# Side-chain swaps in a minibinder against acyl carrier protein

The target is the acyl carrier protein of Corynebacterium.

Target sequence: MEISREAQEKLARALGGGSSDDQSESAADAVEDVTTLGRIARIIEDVSGVDKEVVTAESDLTADLDLSSVSLIEISVKMEDALRVRIEDEDIWSAKTVSDLVDLAENPKGSSPA

Starting binder: NNNEEEEEEAGGEEAARRAMLRYLSRIISIAERRLDKLAAEGKEDSEEYIRLSRELDRIRERYRAVAS

Modelled complex:
């Protein structure tokens, strides 16, 4: 008897206890969401699957993290939404390290930092 | 109880679908502008142009799949 649909429904109900999964990950994410670096590392993980624990300010976006051009665009768009900043195209392609992304988030062109 | 206030948050499939389309559209726009810049610099034969063009085609496919 093939019951794959029933198994999917049982799995969905088990994941319905996903509030407990949310709670576990939320605690760790809340700590990392305090810093700009931590927020960006989470975005990089969401886009690329790179473990946020290996992301440092000195990490090279392409050489160390192996991010593709589309991944860099995706990260920038997510940063604009999550951090409420505007990122110009030229800034995407000028960024070399994670610290360059941190600088964009902390000194956004739309919010004059001076 | 407050469907209008929660449409974007609790709008379910339609809100998620529209958010995904908006997200993909922004990516497509940025990628297209980059390709235009590279072409203006005479770099249409570069590895960067070719790779980004291929990635953009994949994002366009994803956009159409979500939109259909």
């Amino acid at each position: 008897m093939e019951i794959s649909r029933e198994a999917q429904e049982k799995l969905a109900r088990a994941l319905g206890g996903g509030s407990s999964d949310d709670q576990s990950e939320s605690a760790a994410d809340a700590v990392e969401d305090v810093t700009t670096l931590g927020r960006i590392a989470r975005i990089i993980e969401d886009v690329s699957g790179v473990d946020k624990e290996v992301v440092t300010a000195e990490s090279d976006l392409t050489a160390d993290l192996d991010l593709s051009s589309v991944s860099l665009i995706e990260i920038s768009v997510k940063m604009e939404d999550a951090l409420r900043v505007r990122i110009e195209d030229e800034d995407i392609w000028s960024a070399k390290t994670v610290s360059d992304l941190v600088d964009l988030a902390e000194n956004p062109k739309g919010s004059s930092p001076a | 109880n407050n469907n209008e206030e929660e449409e974007e948050e609790a709008g379910g499939e339609e809100a998620a679908r529209r958010a995904m389309l908006r997200y993909l559209s922004r990516i497509i726009s940025i990628a297209e502008r980059r390709l235009d810049k590279l072409a203006a610099e005479g770099k249409e034969d570069s590895e960067e142009y070719i790779r980004l063009s291929r990635e953009l085609d994949r994002i366009r496919e994803r956009y159409r799949a979500v939109a259909s």

All structures and binding outcomes here are computed estimates, and none has been measured.

## Helix 1 and the target's I73 to K78 face

The first mutant swaps Y to I at position 23, in the binder's first helix, where Y23 hydrogen-bonds to target E74 and packs against E74, V77 and K78. Predicted affinity is on a par with the start, which remains the running best. I23 loses E74 but lies against V77, K78 and D81. Binder R22 gains a salt bridge to target D81, and binder I27 and L52 add packing, which may offset the lost hydrogen bond.

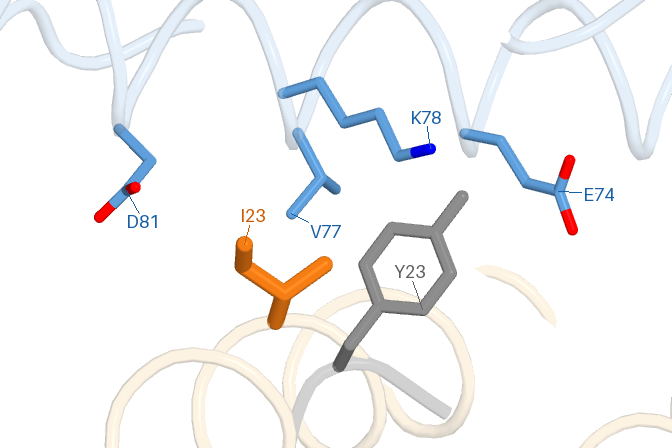
Y to I at position 23 beside target E74, V77, K78 and D81, with the old side chain gray, the new one orange and target residues blue. In every panel, a dashed line is a polar contact in that particular model; a bond that most other predictions lack is treated as absent in the text.

Next come R to D at position 34 and I to M at position 59. R34 rests on target W93, and I59, in helix 2, on target V70. After these swaps, the binder is predicted to hold on far more loosely than the running best does. No reliable pose emerges. A carboxylate may be unwelcome on this acidic target, but the two effects cannot be separated.

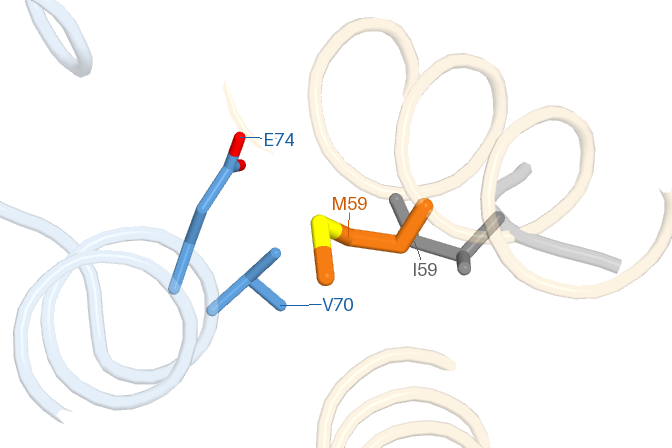
I to M at position 59, with target V70 and E74.

The binder is then altered by I to D at position 27, where I27 packs against target I73 and E74. Its predicted grip is greatly loosened, and the complex cannot be modelled with confidence. Aspartate probably pays both for burying a charge against I73 and for approaching the negative E74.

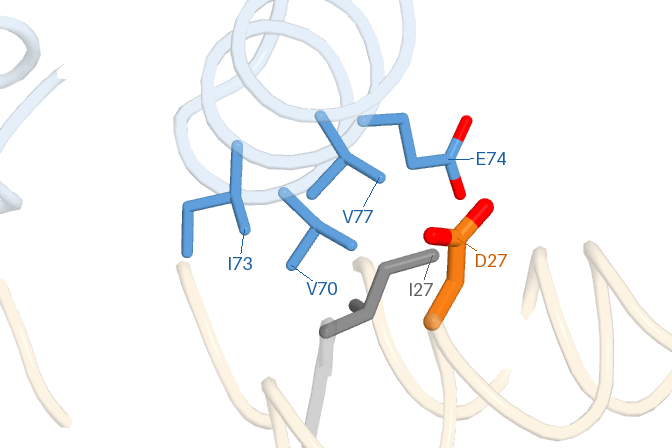
I to D at position 27, with target V70, I73, E74 and V77.

Were the binder instead to take on I to A at position 27, trimming the same side chain to a methyl group, the predicted result would be little change in binding. A27 only grazes target I73 and V77. The site seems to tolerate lost bulk much better than added charge.

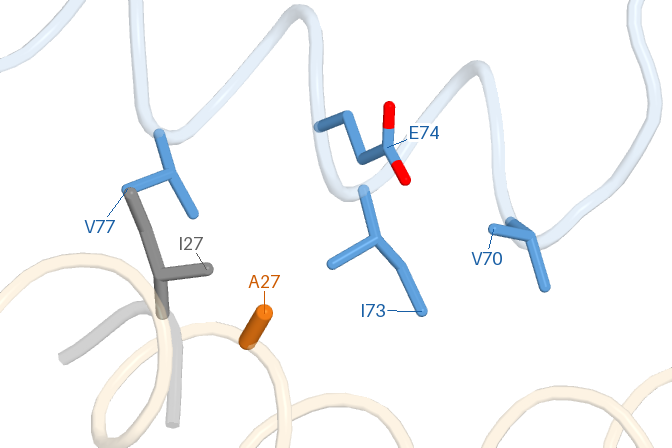
I to A at position 27, with target V70, I73, E74 and V77.

Another mutant pairs I to D at position 27 with L to Y at position 52, a helix 2 residue that just brushes target S69 and V70. Predicted affinity shows a large loss, again without a dependable pose. D27 does this alone, so little can be learned about Y52.

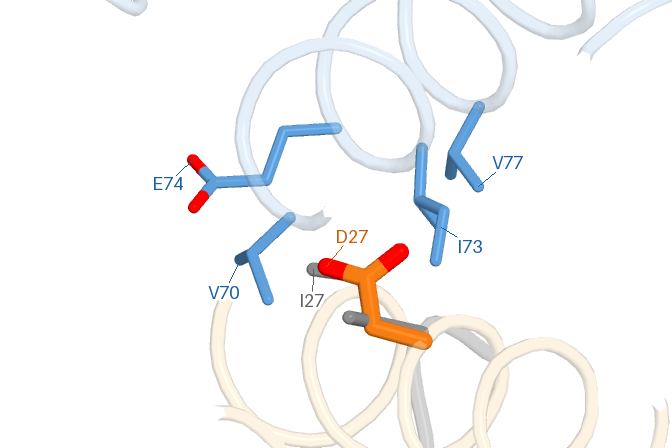
I to D at position 27, laid onto the earlier design's pose, with target V70, I73, E74 and V77.

After I to V at position 27, which shortens the side chain facing target I73 and E74 by one carbon, the binder is predicted to hold on more tightly. This mutant becomes the running best. V27 keeps both partners and also packs against V77. Valine may fill the space more neatly than isoleucine while supplying the contact that alanine lacks.

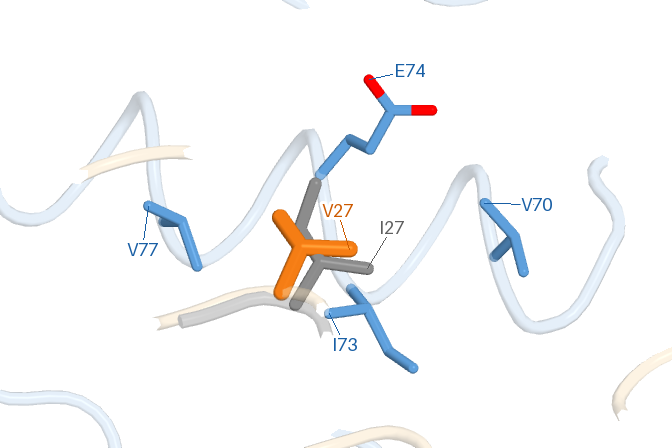
I to V at position 27, with target V70, I73, E74 and V77.

The binder is now altered by V to A at position 27, in that same nonpolar site, and K to I at position 37, where K37 skims target E90. Its modelled grip is loosened. A27 makes only glancing contact, and I37 none that lasts. Binder Y23 loses its hydrogen bond to E74, I59 leaves V70, and R26 reaches the backbone of target I87 but nears the like-charged R86. Giving up valine's advantage could explain the loss, though I37 may contribute.

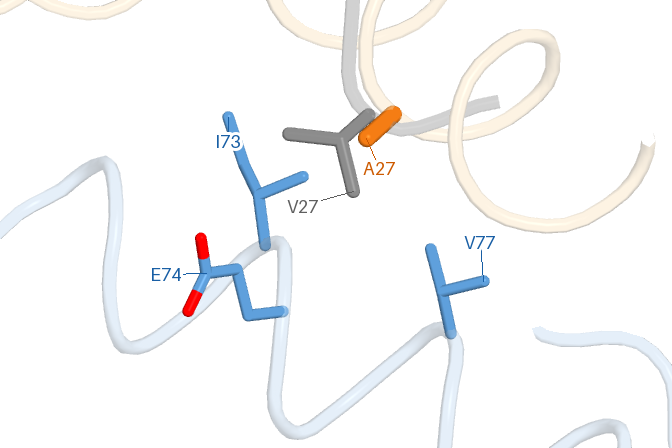
V to A at position 27, with target I73, E74 and V77.

## The D89 edge and the S69–V70 patch

R33 of the binder forms a salt bridge with target D89, while L52 lightly touches S69, V70 and I73. Were the binder to take on R to H at position 33 and L to K at position 52, the predicted result would be a severe loss of binding. No trustworthy pose is found. Histidine is short and mostly neutral, and lysine brings charge toward a largely nonpolar patch, so either could be responsible.

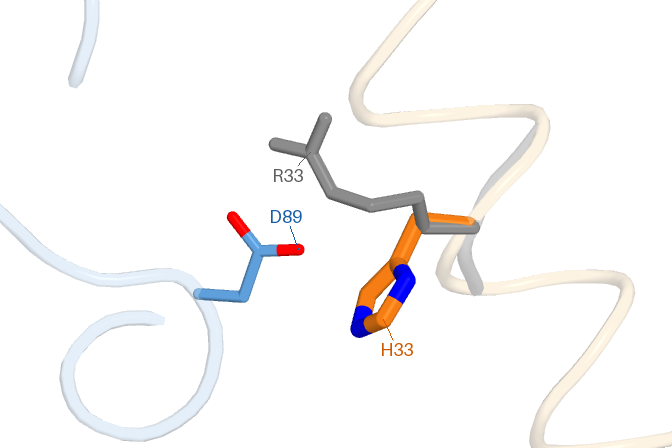
R to H at position 33, laid onto the earlier design's pose, with target D89.

A single swap, L to F at position 52, enlarges the side chain at that light contact. Predicted affinity stays about level, and the running best keeps L52. F52 packs against target S69, V70 and I73, so there appears to be room for a ring but no clear benefit from it.

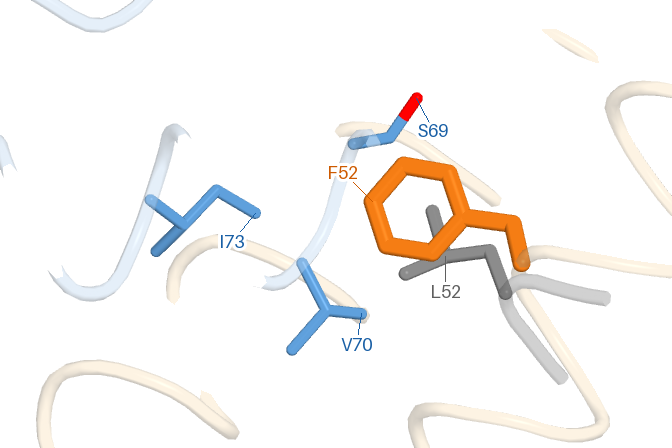
L to F at position 52, with target S69, V70 and I73.

The next mutant combines I to L at position 30 with E to K at position 48. I30 packs against target I73 and I92, and E48, in helix 2, hydrogen-bonds to target S69. The binder is expected to hold on much more loosely than the running best does. L30 keeps I73 but trades I92 for D89, K48 makes no stable contact, and binder I59 loses V70. Both helices plausibly lose anchorage.

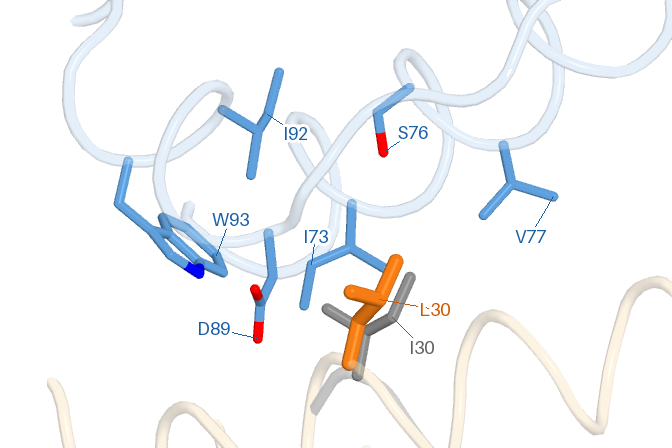
I to L at position 30, with target I73, D89, I92 and W93 among the residues drawn.

The binder is altered by R to F at position 33, replacing the partner of target D89, and E to Y at position 55, where E55 lies against target V70. Its predicted grip is kept much as it was, and neither swap is retained. In a shifted pose, F33 packs against D89, E90 and W93, while Y55 touches V70 and hydrogen-bonds to E74. Binder Y23 loses E74 and K78. The new aromatic contacts seem roughly to balance what is given up.

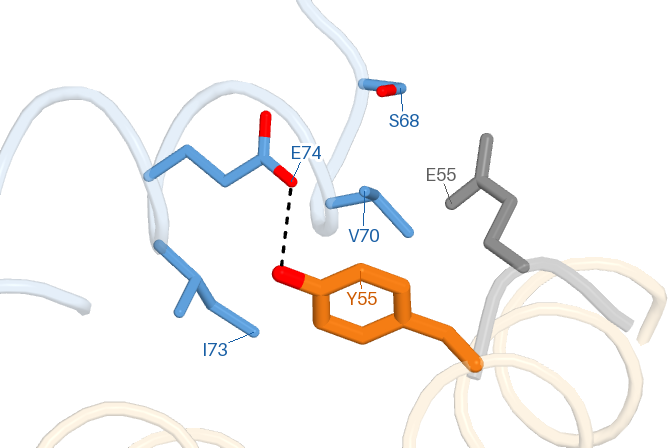
E to Y at position 55, with target S68, V70, I73 and E74.

Were the binder to take on E to F at position 4, in a loop with no lasting target contact, and E to D at position 55, beside target V70, the predicted result would be an improvement in binding. Both swaps enter the running best. F4 remains off the interface and D55 still packs against V70, so the contacts neither explain the gain nor show which swap produces it.

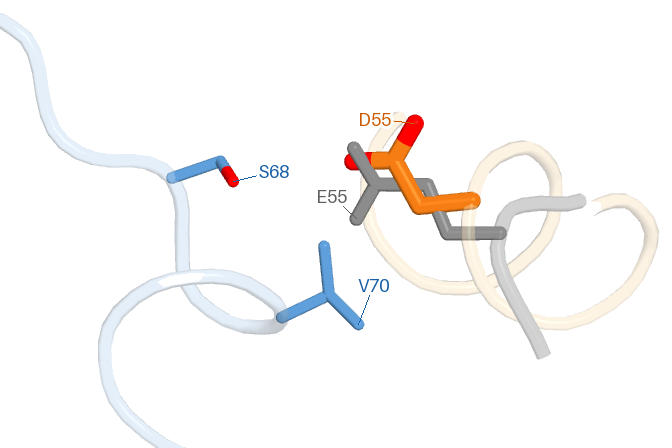
E to D at position 55, with target S68 and V70.

## Helix 1 contacts and outlying positions

The following mutant carries V to L at position 27 and R to I at position 34. V27 sits against target I73 and E74, and R34 against W93. Predicted affinity falls sharply. L27 contacts I73, E74 and V77, and I34 contacts I73 and W93, but the pose moves and binder E48 loses its hydrogen bond to S69. The new shapes may push the binder out of register despite their added packing.

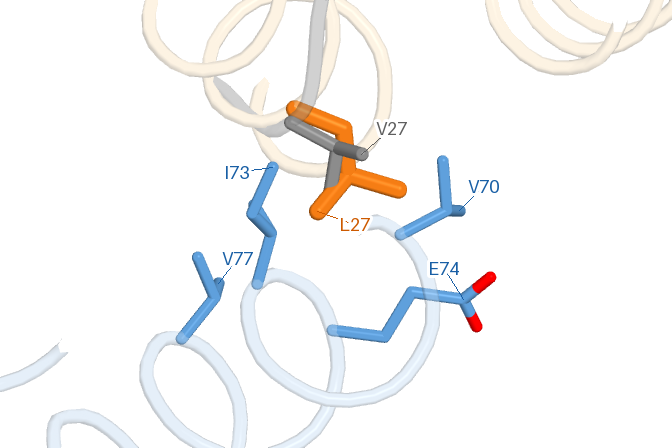
V to L at position 27, with target V70, I73, E74 and V77.

Binder N2 and S68 lie at opposite ends of the chain, neither in steady contact with the target. After N to P at position 2 and S to Q at position 68, the binder is predicted to hold on more tightly, and this mutant becomes the running best. The new residues also stay off the target, leaving the gain unexplained by contacts.

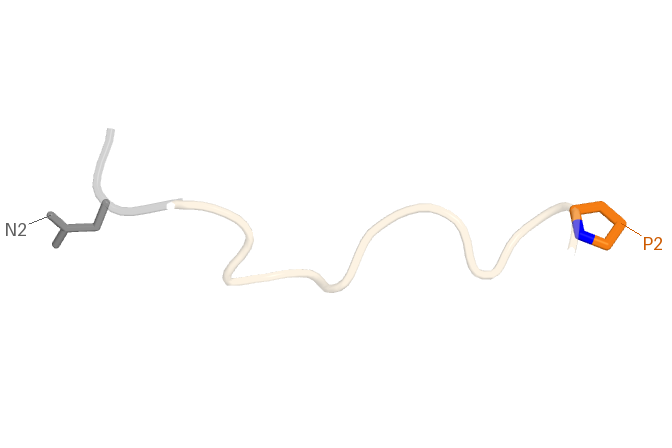
N to P at position 2, with the old binder laid onto the new pose and no target residue close enough to draw.

The binder is next altered by R to K at position 60, in helix 2, and Q back to S at position 68, both off the interface. Its computed grip is essentially unchanged, so the running best stands. Neither new residue engages the target, though binder R62 gains a salt bridge to E74 and E48 loses packing against S69. Q68 thus seems dispensable, unless K60 compensates for it.

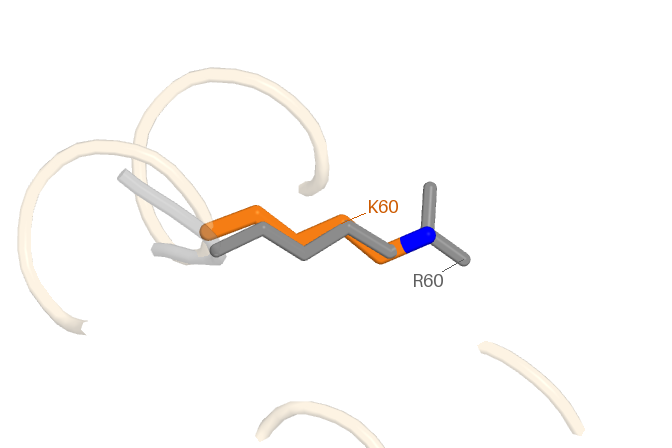
R to K at position 60, with no target residue close enough to draw.

## Helix 1 near the target's I92 and W93

Binder I30 packs against target I73 and I92, and its neighbor A31 grazes I73. Were the binder to take on I to E at position 30 and A to D at position 31, the predicted result would be a large loss of binding. The binder adopts a different pose in which neither residue keeps a contact. The carboxylates are probably too costly to bury on this hydrophobic patch.

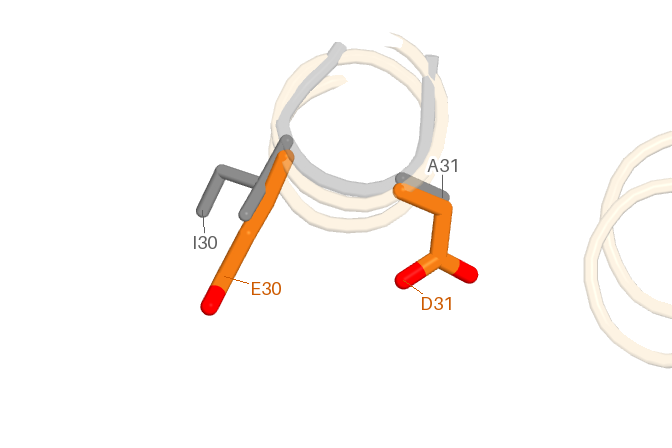
I to E at position 30 and A to D at position 31, with the old binder laid onto the new pose and no target residue close enough to draw.

A further mutant has R to L at position 34, over target W93, and K to N at position 37, which by now has no steady contact. Predicted affinity drops. L34 still packs against W93 and N37 brushes it, while binder E48 loses packing against S69. Arginine's positive charge may suit the aromatic ring better than leucine does, although losing the charge of K37 could also matter.

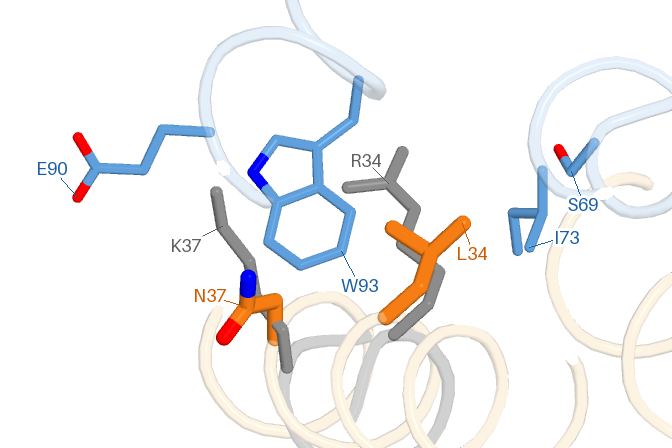
R to L at position 34 and K to N at position 37, with target S69, I73, E90 and W93.

After R to Y at position 33, which replaces the salt-bridge partner of target D89, and R to N at position 62, which has no steady contact, the binder is predicted to hold on far more loosely. Neither new residue engages the target. The salt bridge goes without the compensating packing seen with F33, and removing positive charge may also weaken attraction to the acidic target.

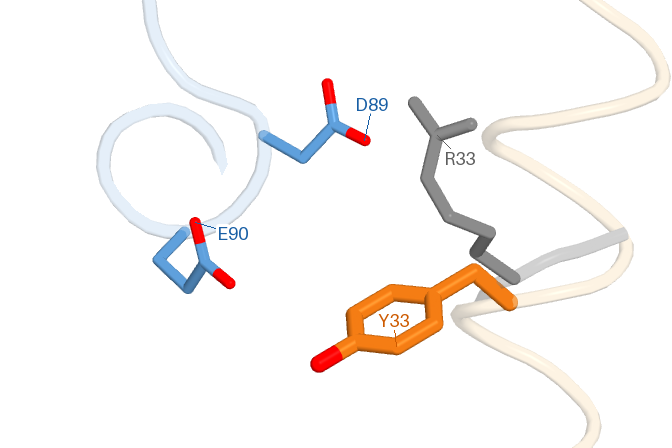
R to Y at position 33, with target D89 and E90.

## The overall interface

The best design carries P2, F4, V27, D55 and Q68. It is predicted to bind far better than the start, in a confidently modelled pose.

Final binder: NPNFEEEEEAGGEEAARRAMLRYLSRVISIAERRLDKLAAEGKEDSEEYIRLSRDLDRIRERYRAVAQ

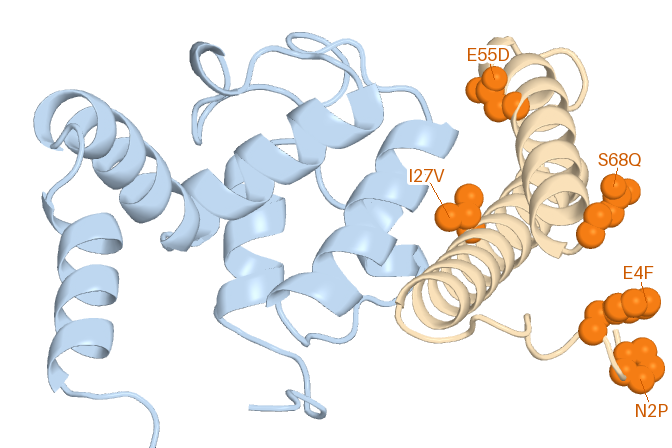
The whole final complex, with the target pale blue, the binder pale orange and side chains that differ from the start as orange spheres.

The predictions favor a compact nonpolar center on helix 1, with binder V27 against target I73, E74 and V77, and I30 against I73 and I92. Valine at position 27 is the only gain traced to a single swap. Around this center, binder Y23 hydrogen-bonds to E74 and covers V77 and K78, though isoleucine serves about as well. Binder R26 and R33 pair with target E80 and D89, and R34 rests on W93. On helix 2, binder E48 hydrogen-bonds to target S69, while L52, D55 and I59 gather around V70, with phenylalanine also tolerated at position 52.

The predictions argue most clearly against aspartate at position 27. Evidence from paired swaps also cautions against acidic residues at 30 and 31, leucine at 27 or 30, lysine at 48 or 52, replacing R34, and removing R33 without compensating contacts. Extra packing alone does not reliably improve predicted binding to this target.